# Designing a minibinder for an OmpR/PhoB-type domain-containing protein

The target is an OmpR/PhoB-type domain-containing protein from Enterococcus.

Target sequence: MYNLAIYNAENYSMATSIKVSEFYFNDVEQLLSHLDNIHGVIIYTTNDEHQNNVLELILTIKRHCSLPIWVRNETEQPMSKNLNLELGVLGNLDATISNEEMFAMIENTLELLNPISDESISNNNSSNQLQLNSLNCSMKLPYKAEVCLTRLEYKMVSLLASRMNQAFTYEEIYKCVWSEDGESDNSIRKYRTSNLAFHIRNKLSHHGINPKILRTVRSIGYLLDSNIESSLVKEVMQYSS

Starting binder sequence: SRLRRLIDRLKELLEEEDAEDAVSLLYYGALDSGGNDDADDYVVAMVISEFEIDPDDEEVVDVIRQIFRVFREMQQ

This is the structural model for those sequences.
Amino acid sequence: MYNLAIYNAENYSMATSIKVSEFYFNDVEQLLSHLDNIHGVIIYTTNDEHQNNVLELILTIKRHCSLPIWVRNETEQPMSKNLNLELGVLGNLDATISNEEMFAMIENTLELLNPISDESISNNNSSNQLQLNSLNCSMKLPYKAEVCLTRLEYKMVSLLASRMNQAFTYEEIYKCVWSEDGESDNSIRKYRTSNLAFHIRNKLSHHGINPKILRTVRSIGYLLDSNIESSLVKEVMQYSS
Amino acid sequence: SRLRRLIDRLKELLEEEDAEDAVSLLYYGALDSGGNDDADDYVVAMVISEFEIDPDDEEVVDVIRQIFRVFREMQQ
């Protein structure tokens, strides 16, 4: 299993892979604190005005470790490409390369640098690796069908997925999902949030996914639990002993 | 009153904070449902799921249904 750090991406929608775990960062200090557990880094950038920040991050990472680095440009700004390569970036990936092509190239490179056996992929992070697609508001778990979410459901799942196993408060969730619509009644906010969570749980159950991965934390809010078996079949078997 | 006794019973069966939150969900669910019978089953199921209540615990489930029915009747 390869751990891939993804810096400054605007969404969490990635291609499914059983060999790559994706870890999203939007804070430099958080990224740097996890480098010992990371096998490669993708840095997203949208324009040349942020190129100095990207160059500084590349240099900072290279001072700490010798990880492969890729830069993903969403715009046509070719002048920065040569400078990144001179600093030792393995590749500049522009909009002409699909996300599927990008992750295939990255996976092949990581596998070349760090060969793994088939046994190492069977029971670890891959069974609970959540992928999100903002283009069609969907979520994907390994070996499960894609779950289509409403816009509001996607916002909640996306927020909770940014910090797995850590609760968000009812207020944090409500502000994200309903964009501070000014509702001041705490009971109405809790009702709307609980109703949204129940809709998500029903969709998970309908797709054979254990709905307990979306957990209520009493008096606080919700979290996504990455430690629970995602298969509904295993949950059913435990009721009947 | 009947409603007060039902709420007090729910507080005995759940922790007090959970019971208060459940009652609030039942109240706003009754307002939102507009008397649709399919919506009634939905709101009760939502509360059962939210508080991880055993659906086979007939006493707790029945108290929840009765509280919801009282709120629905109040909306004549």

All structures and effects on binding described here are computational predictions, not laboratory measurements.

## E15P and S49N

The binder's E15 lies in a loop without steady target contact, while S49 in helix 3 rests against target F198. What happens with proline and asparagine in their places?

Predicted binding is improved, and this design becomes the parent sequence. P15 makes no steady contact, whereas N49 keeps the F198 packing and adds a hydrogen bond to target R201. The longer amide may help, although proline could also stiffen the loop.

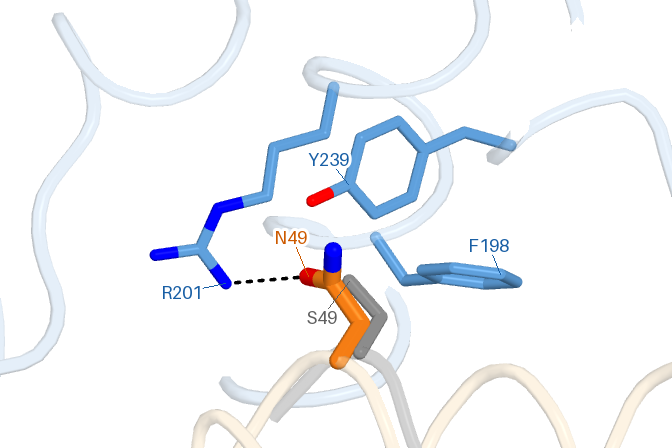
S49N beside target F198, R201 and Y239, with the old side chain gray, the new one orange and target residues blue. Here and below, any dashes link polar atoms that lie close in one sampled model; a bond that most other predictions lack is treated as absent in the text.

## L25F and Y42F

L25 in binder helix 2 packs against target Y191 and S194. Y42 in helix 3 lies against target F198 and H199 and hydrogen-bonds to N195 and H199. How does phenylalanine at both positions fare?

The design comes out ahead in the prediction, and both replacements carry forward. F25 additionally reaches target K190, and binder E50 gains packing against S194. F42 retains its packing without the hydrogen bonds. Broader coverage at position 25 may outweigh that loss.

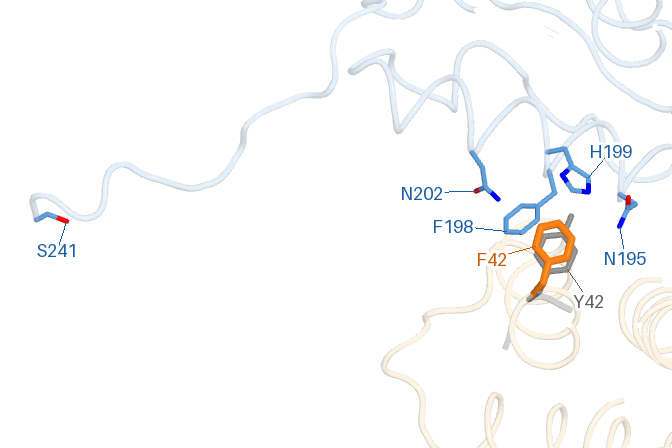
Y42F among target N195, F198, H199, N202 and S241.

## Y28H and E50V

Y28 in binder helix 2 hydrogen-bonds to target D185 and covers S187, I188 and Y191. E50 in helix 3 forms a salt bridge with target R201, plus packing and hydrogen bonds with S194 and Y222. What do histidine and valine do here?

They are predicted to diminish binding, so the parent sequence stays. H28 hydrogen-bonds to S187 and packs against I188 and Y191, while V50 only grazes target S194, T216, R218 and Y222. Lost contacts at either position could be responsible.

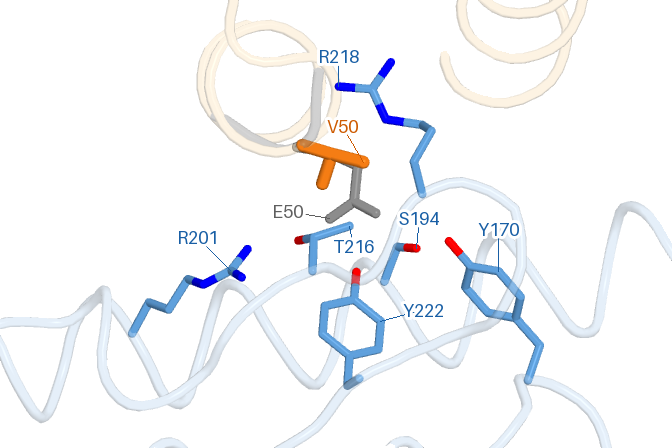
E50V with target Y170, S194, R201, T216, R218 and Y222.

## S24Q, Y28I, E50V and E52D

Binder Y28 and E50 hold the contacts just described, S24 in helix 2 brushes target S187, and loop residue E52 has no steady partner. What if V50 arrives with Q24, I28 and D52?

The modelled interaction gets stronger, and all four replacements are kept. I28 covers target S187, I188 and Y191, V50 meets S194, and Q24 and D52 only skim S187 and T216, respectively. The D185 bond, E50's polar links and binder D32's contacts with Y191 disappear. Isoleucine may suit this largely hydrophobic patch better than histidine, but its contribution is not isolated.

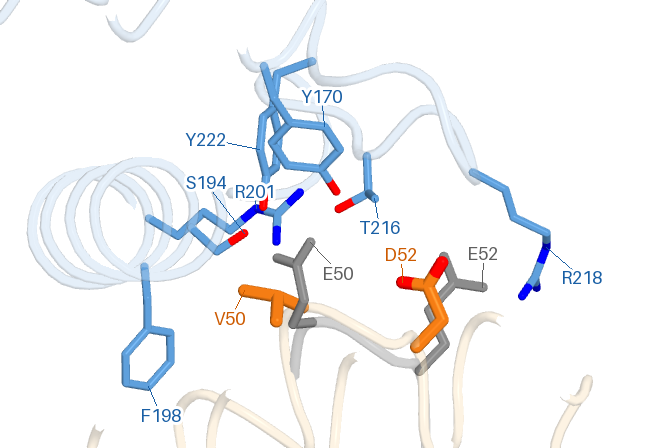
E50V and E52D near target S194, R201, T216 and Y222.

## D21T, F25H, G29D and F42I

On binder helix 2, D21 forms a salt bridge with target K190, F25 covers K190, Y191 and S194, and G29 grazes Y191. Binder F42 leans on target F198 and H199. How does replacing all four turn out?

Predicted binding is greatly reduced, and the design is dropped. No reliable bound arrangement emerges, so new contacts cannot be assigned. Removing a charge pair while altering both phenylalanines plausibly costs too much.

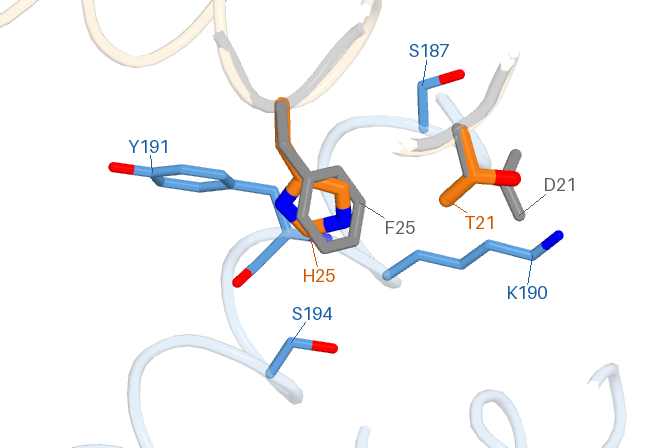
F25H and D21T overlaid on the parent pose, with target S187, K190, Y191 and S194.

## D18E and D52S

D18 in binder helix 2 packs against target R218 and forms a salt bridge with it, while binder D52 lightly touches target T216. What follows from glutamate at 18 and serine at 52?

The pair is expected to reduce affinity sharply and is not retained. The binder's placement becomes uncertain. Glutamate preserves the charge, but its extra length may upset the salt bridge, or the charge lost at 52 may matter.

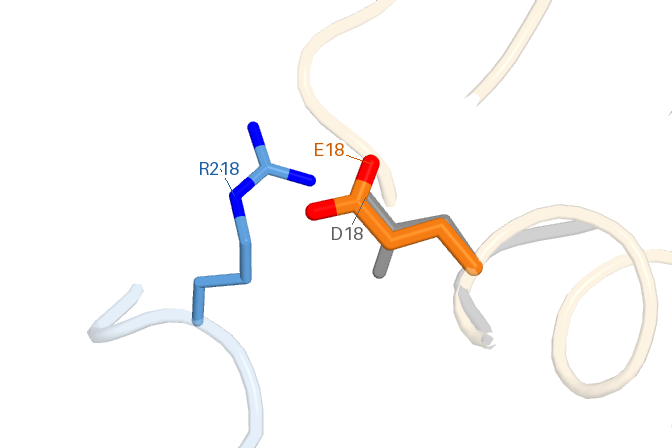
D18E superimposed on the parent pose beside target R218.

## E17H, F25L, N49R and V50H

E17 in binder helix 2 hydrogen-bonds to target S219, and F25 covers the patch around target Y191. Binder N49 engages target F198 and R201, and V50 meets S194. What is the effect of changing these together?

This design comes out far behind in the prediction, with no dependable pose, and the parent sequence stands. Arginine at 49 might repel R201 and histidine at 50 might crowd its site, though the causes cannot be separated.

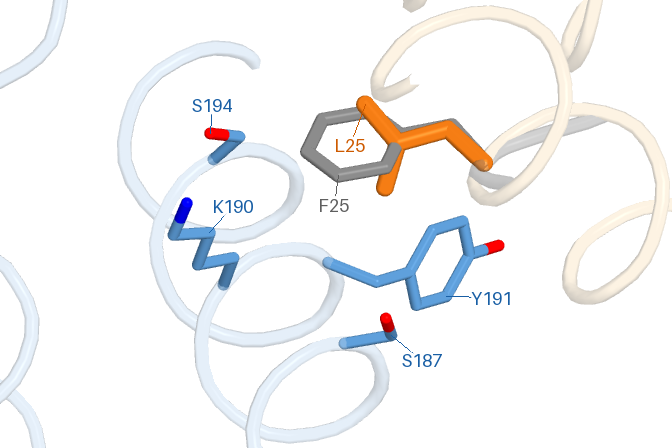
F25L laid onto the parent pose, with target S187, K190, Y191 and S194.

## F42Y

Binder F42 rests against target F198 and H199. What does restoring the hydroxyl group do?

It is predicted to boost binding, and Y42 joins the parent sequence. Tyrosine hydrogen-bonds to target N195 and H199 and packs against both, as well as F198. These gains apparently outweigh the packing lost between binder A45 and F198 and between binder M46 and target S194. The result also suggests that L25F drove the earlier gain when paired with Y42F, although the surrounding sequence differs.

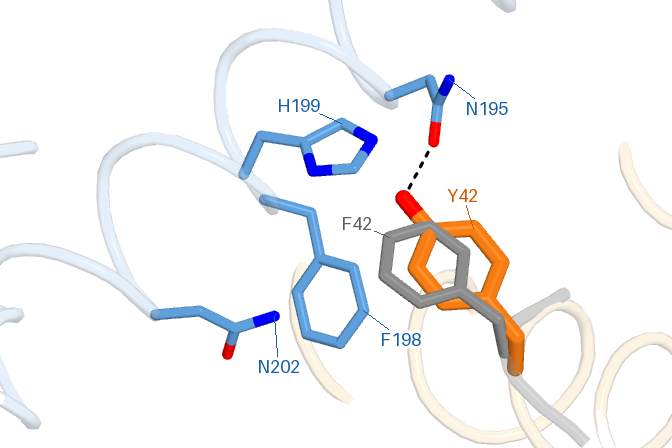
F42Y beside target N195, F198, H199 and N202.

## R72Q

R72 in binder helix 4 has no lasting contact with the target. Does glutamine there make a difference?

The modelled interaction gets weaker, so arginine stays. Q72 also lacks a target partner, and the contacts do not explain the result.

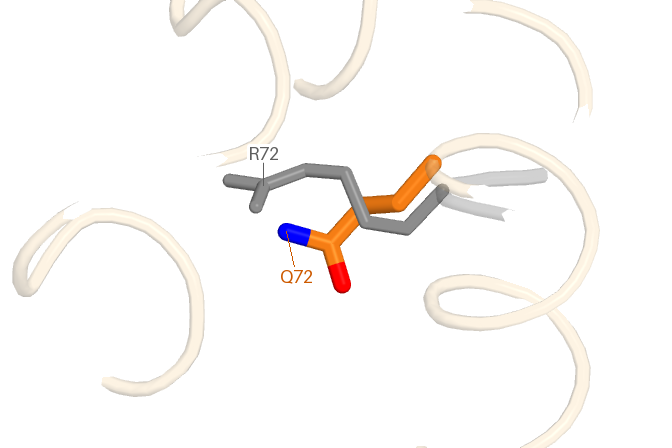
R72Q, with no target residue close enough to draw.

## P15W, A45I, N49D and D52H

Binder P15, A45 (helix 3) and D52 only brush target R218, F198 and T216, respectively, while N49 contacts F198 and hydrogen-bonds to R201. How do three larger side chains and an aspartate at 49 perform?

They are predicted to diminish binding severely and are discarded. The binder has no convincing placement. Aspartate could in principle pair with R201, but added bulk at the other positions may obstruct the fit.

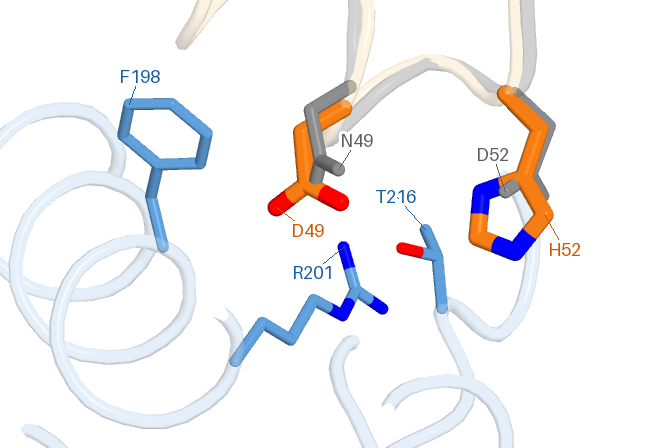
N49D and D52H overlaid on the parent pose near target F198, R201 and T216.

## G35N and I67M

Neither G35, in a binder loop, nor I67, in helix 4, steadily touches the target. What comes of asparagine and methionine here?

Predicted binding is reduced, and neither is kept. The new residues also lack steady target contacts, although binder Q24 now packs against target S187. An effect on the binder's own fold is possible.

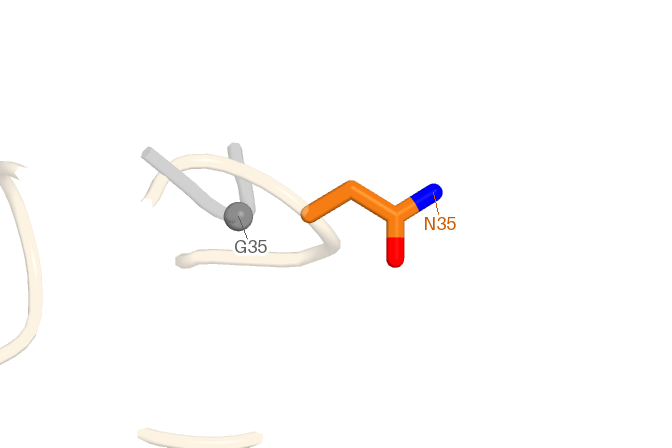
G35N, with no target residue within drawing range.

## D40E

D40 in binder helix 3 has no regular target partner. What happens when it lengthens to glutamate?

The design comes out behind in the prediction, leaving the parent sequence in place. E40 finds no partner either, but binder M46 loses its packing against target N195, and the V50 backbone loses a hydrogen bond to target T216. A small shift of helix 3 could account for both.

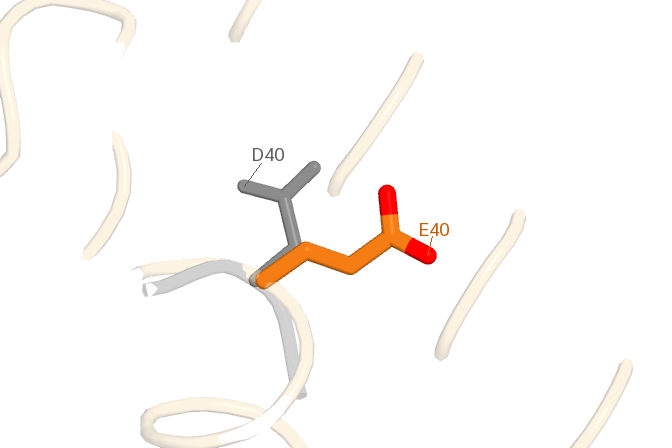
D40E, with no target residue near enough to show.

## F25W

Binder F25 sits against target K190, Y191 and S194. How does a larger aromatic side chain fare?

Tryptophan is expected to reduce affinity greatly, so phenylalanine remains. No trustworthy pose is found. Because this is the only replacement, the loss traces to position 25, where the double ring is probably too bulky.

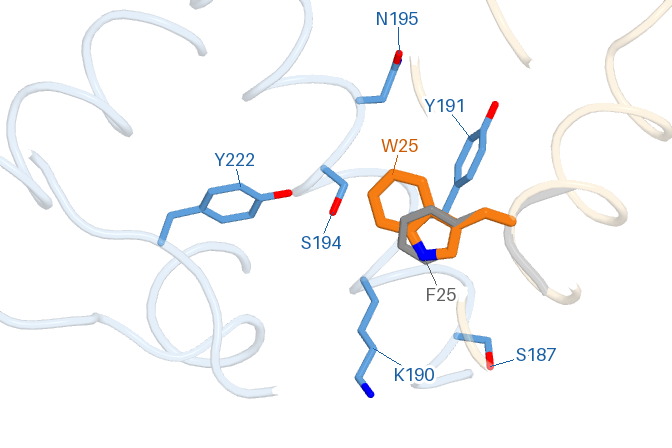
F25W superimposed on the parent pose among target K190, Y191, S194, N195 and Y222.

## F25A and M46F

Binder F25 shares target Y191 with M46 of helix 3, which also touches target N195 and F198. What if position 25 loses its ring and position 46 gains one?

The modelled interaction gets much weaker, and the design is set aside without a credible pose. Alanine may leave a cavity, while rigid phenylalanine may not fit where flexible methionine does.

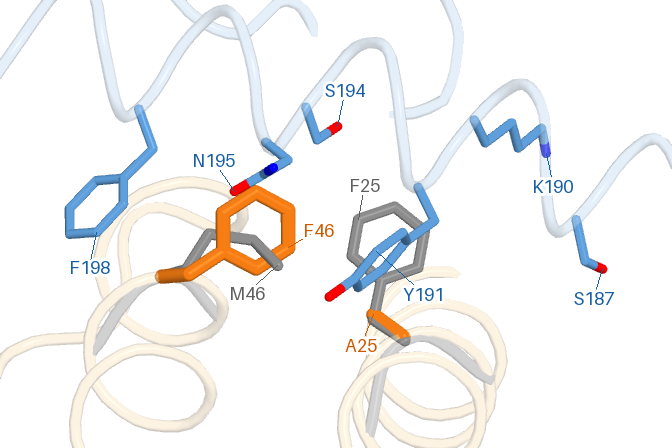
M46F and F25A laid onto the parent pose, with target K190, Y191, S194, N195 and F198.

## P15Q and F25L

Binder P15 grazes target R218, and F25 covers target K190, Y191 and S194. What results from glutamine at 15 and the original leucine at 25?

Predicted binding is sharply reduced, and the parent sequence is retained. The bound arrangement is uncertain. A looser loop or thinner packing could contribute, but leucine does pack here in the starting binder, so its effect may depend on the other replacements.

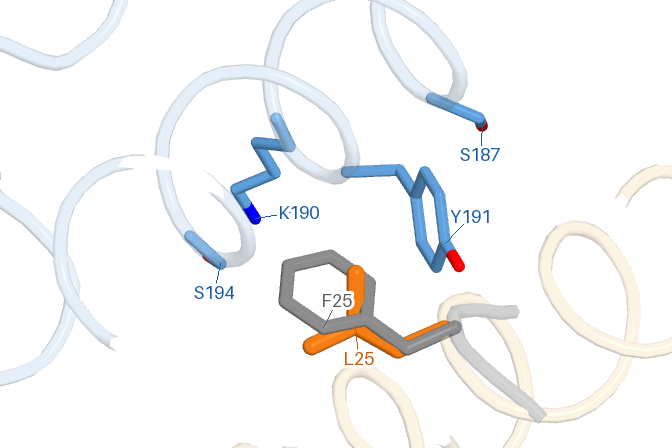
F25L with target S187, K190, Y191 and S194.

## V50Q

Binder V50 packs against target S194, and its backbone hydrogen-bonds to T216. How does a longer, polar side chain compare?

Glutamine comes out far behind in the prediction, so valine stays. Q50 still meets S194 and hydrogen-bonds to target Y170 and Y222, while binder Q24 gains a bond to target S187. The backbone bond to T216 is lost, however. The new bonds may not repay that loss and the cost of stripping water from the amide.

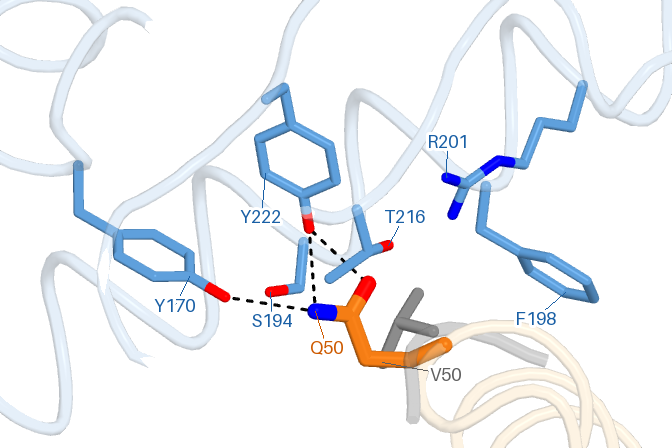
V50Q among target Y170, S194, F198, R201, T216 and Y222.

## I28A and N49L

Binder I28 covers target S187, I188 and Y191, while N49 touches target F198 and hydrogen-bonds to R201. What do alanine and leucine bring?

They are predicted to diminish binding greatly and are not adopted. The complex cannot be modelled with confidence. Alanine offers less packing surface and leucine's side chain cannot hydrogen-bond, so either could underlie the loss.

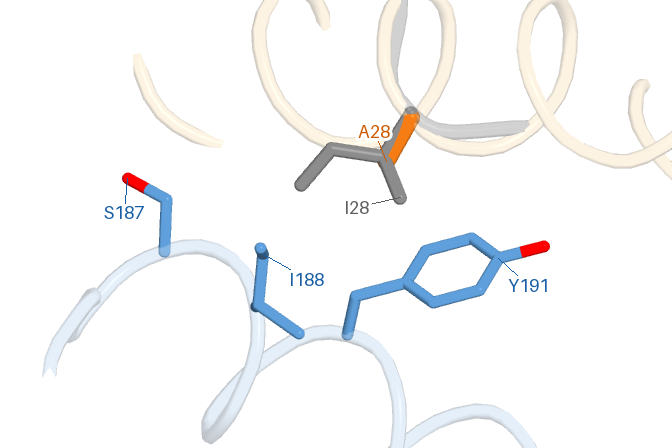
I28A overlaid on the parent pose beside target S187, I188 and Y191.

## What this target wants from a binder

The best design overall is the one produced by F42Y. It differs from the start by E15P, S24Q, L25F, Y28I, S49N, E50V and E52D. Its predicted binding is greatly improved, and its interface is modelled confidently.

Final binder sequence: SRLRRLIDRLKELLPEEDAEDAVQFLYIGALDSGGNDDADDYVVAMVINVFDIDPDDEEVVDVIRQIFRVFREMQQ

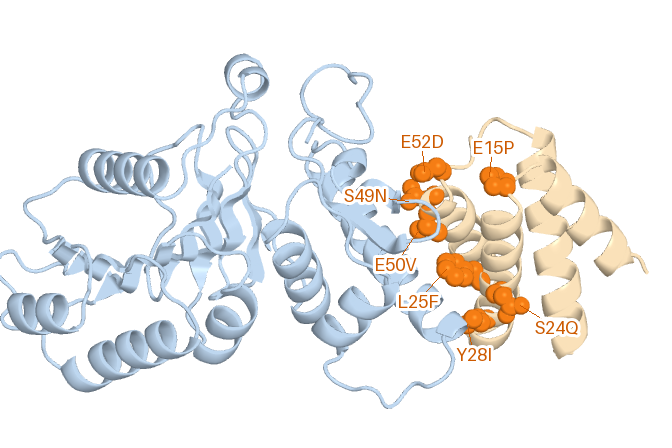
The final complex, with the target pale blue, the binder pale orange and side chains that differ from the start as orange spheres.

On binder helix 2, the predictions favor acidic residues beside a hydrophobic patch. E17 hydrogen-bonds to target S219, while D18 and D21 pair with target R218 and K190. Phenylalanine at 25 and isoleucine at 28 pack around target Y191.

On helix 3, they favor tyrosine at 42 for its hydrogen bonds to target N195 and H199, and flexible methionine at 46 against Y191, N195 and F198. Asparagine at 49 links target F198 and R201, and compact valine at 50 sits against S194. Among these positions, only 25, 42 and 50 are tested by single replacements, so the other preferences are less certain.

The predictions argue against tryptophan at 25, glutamine at 50 and removing the hydroxyl at 42. They also favor caution away from the interface, where D40E and R72Q each weaken modelled binding.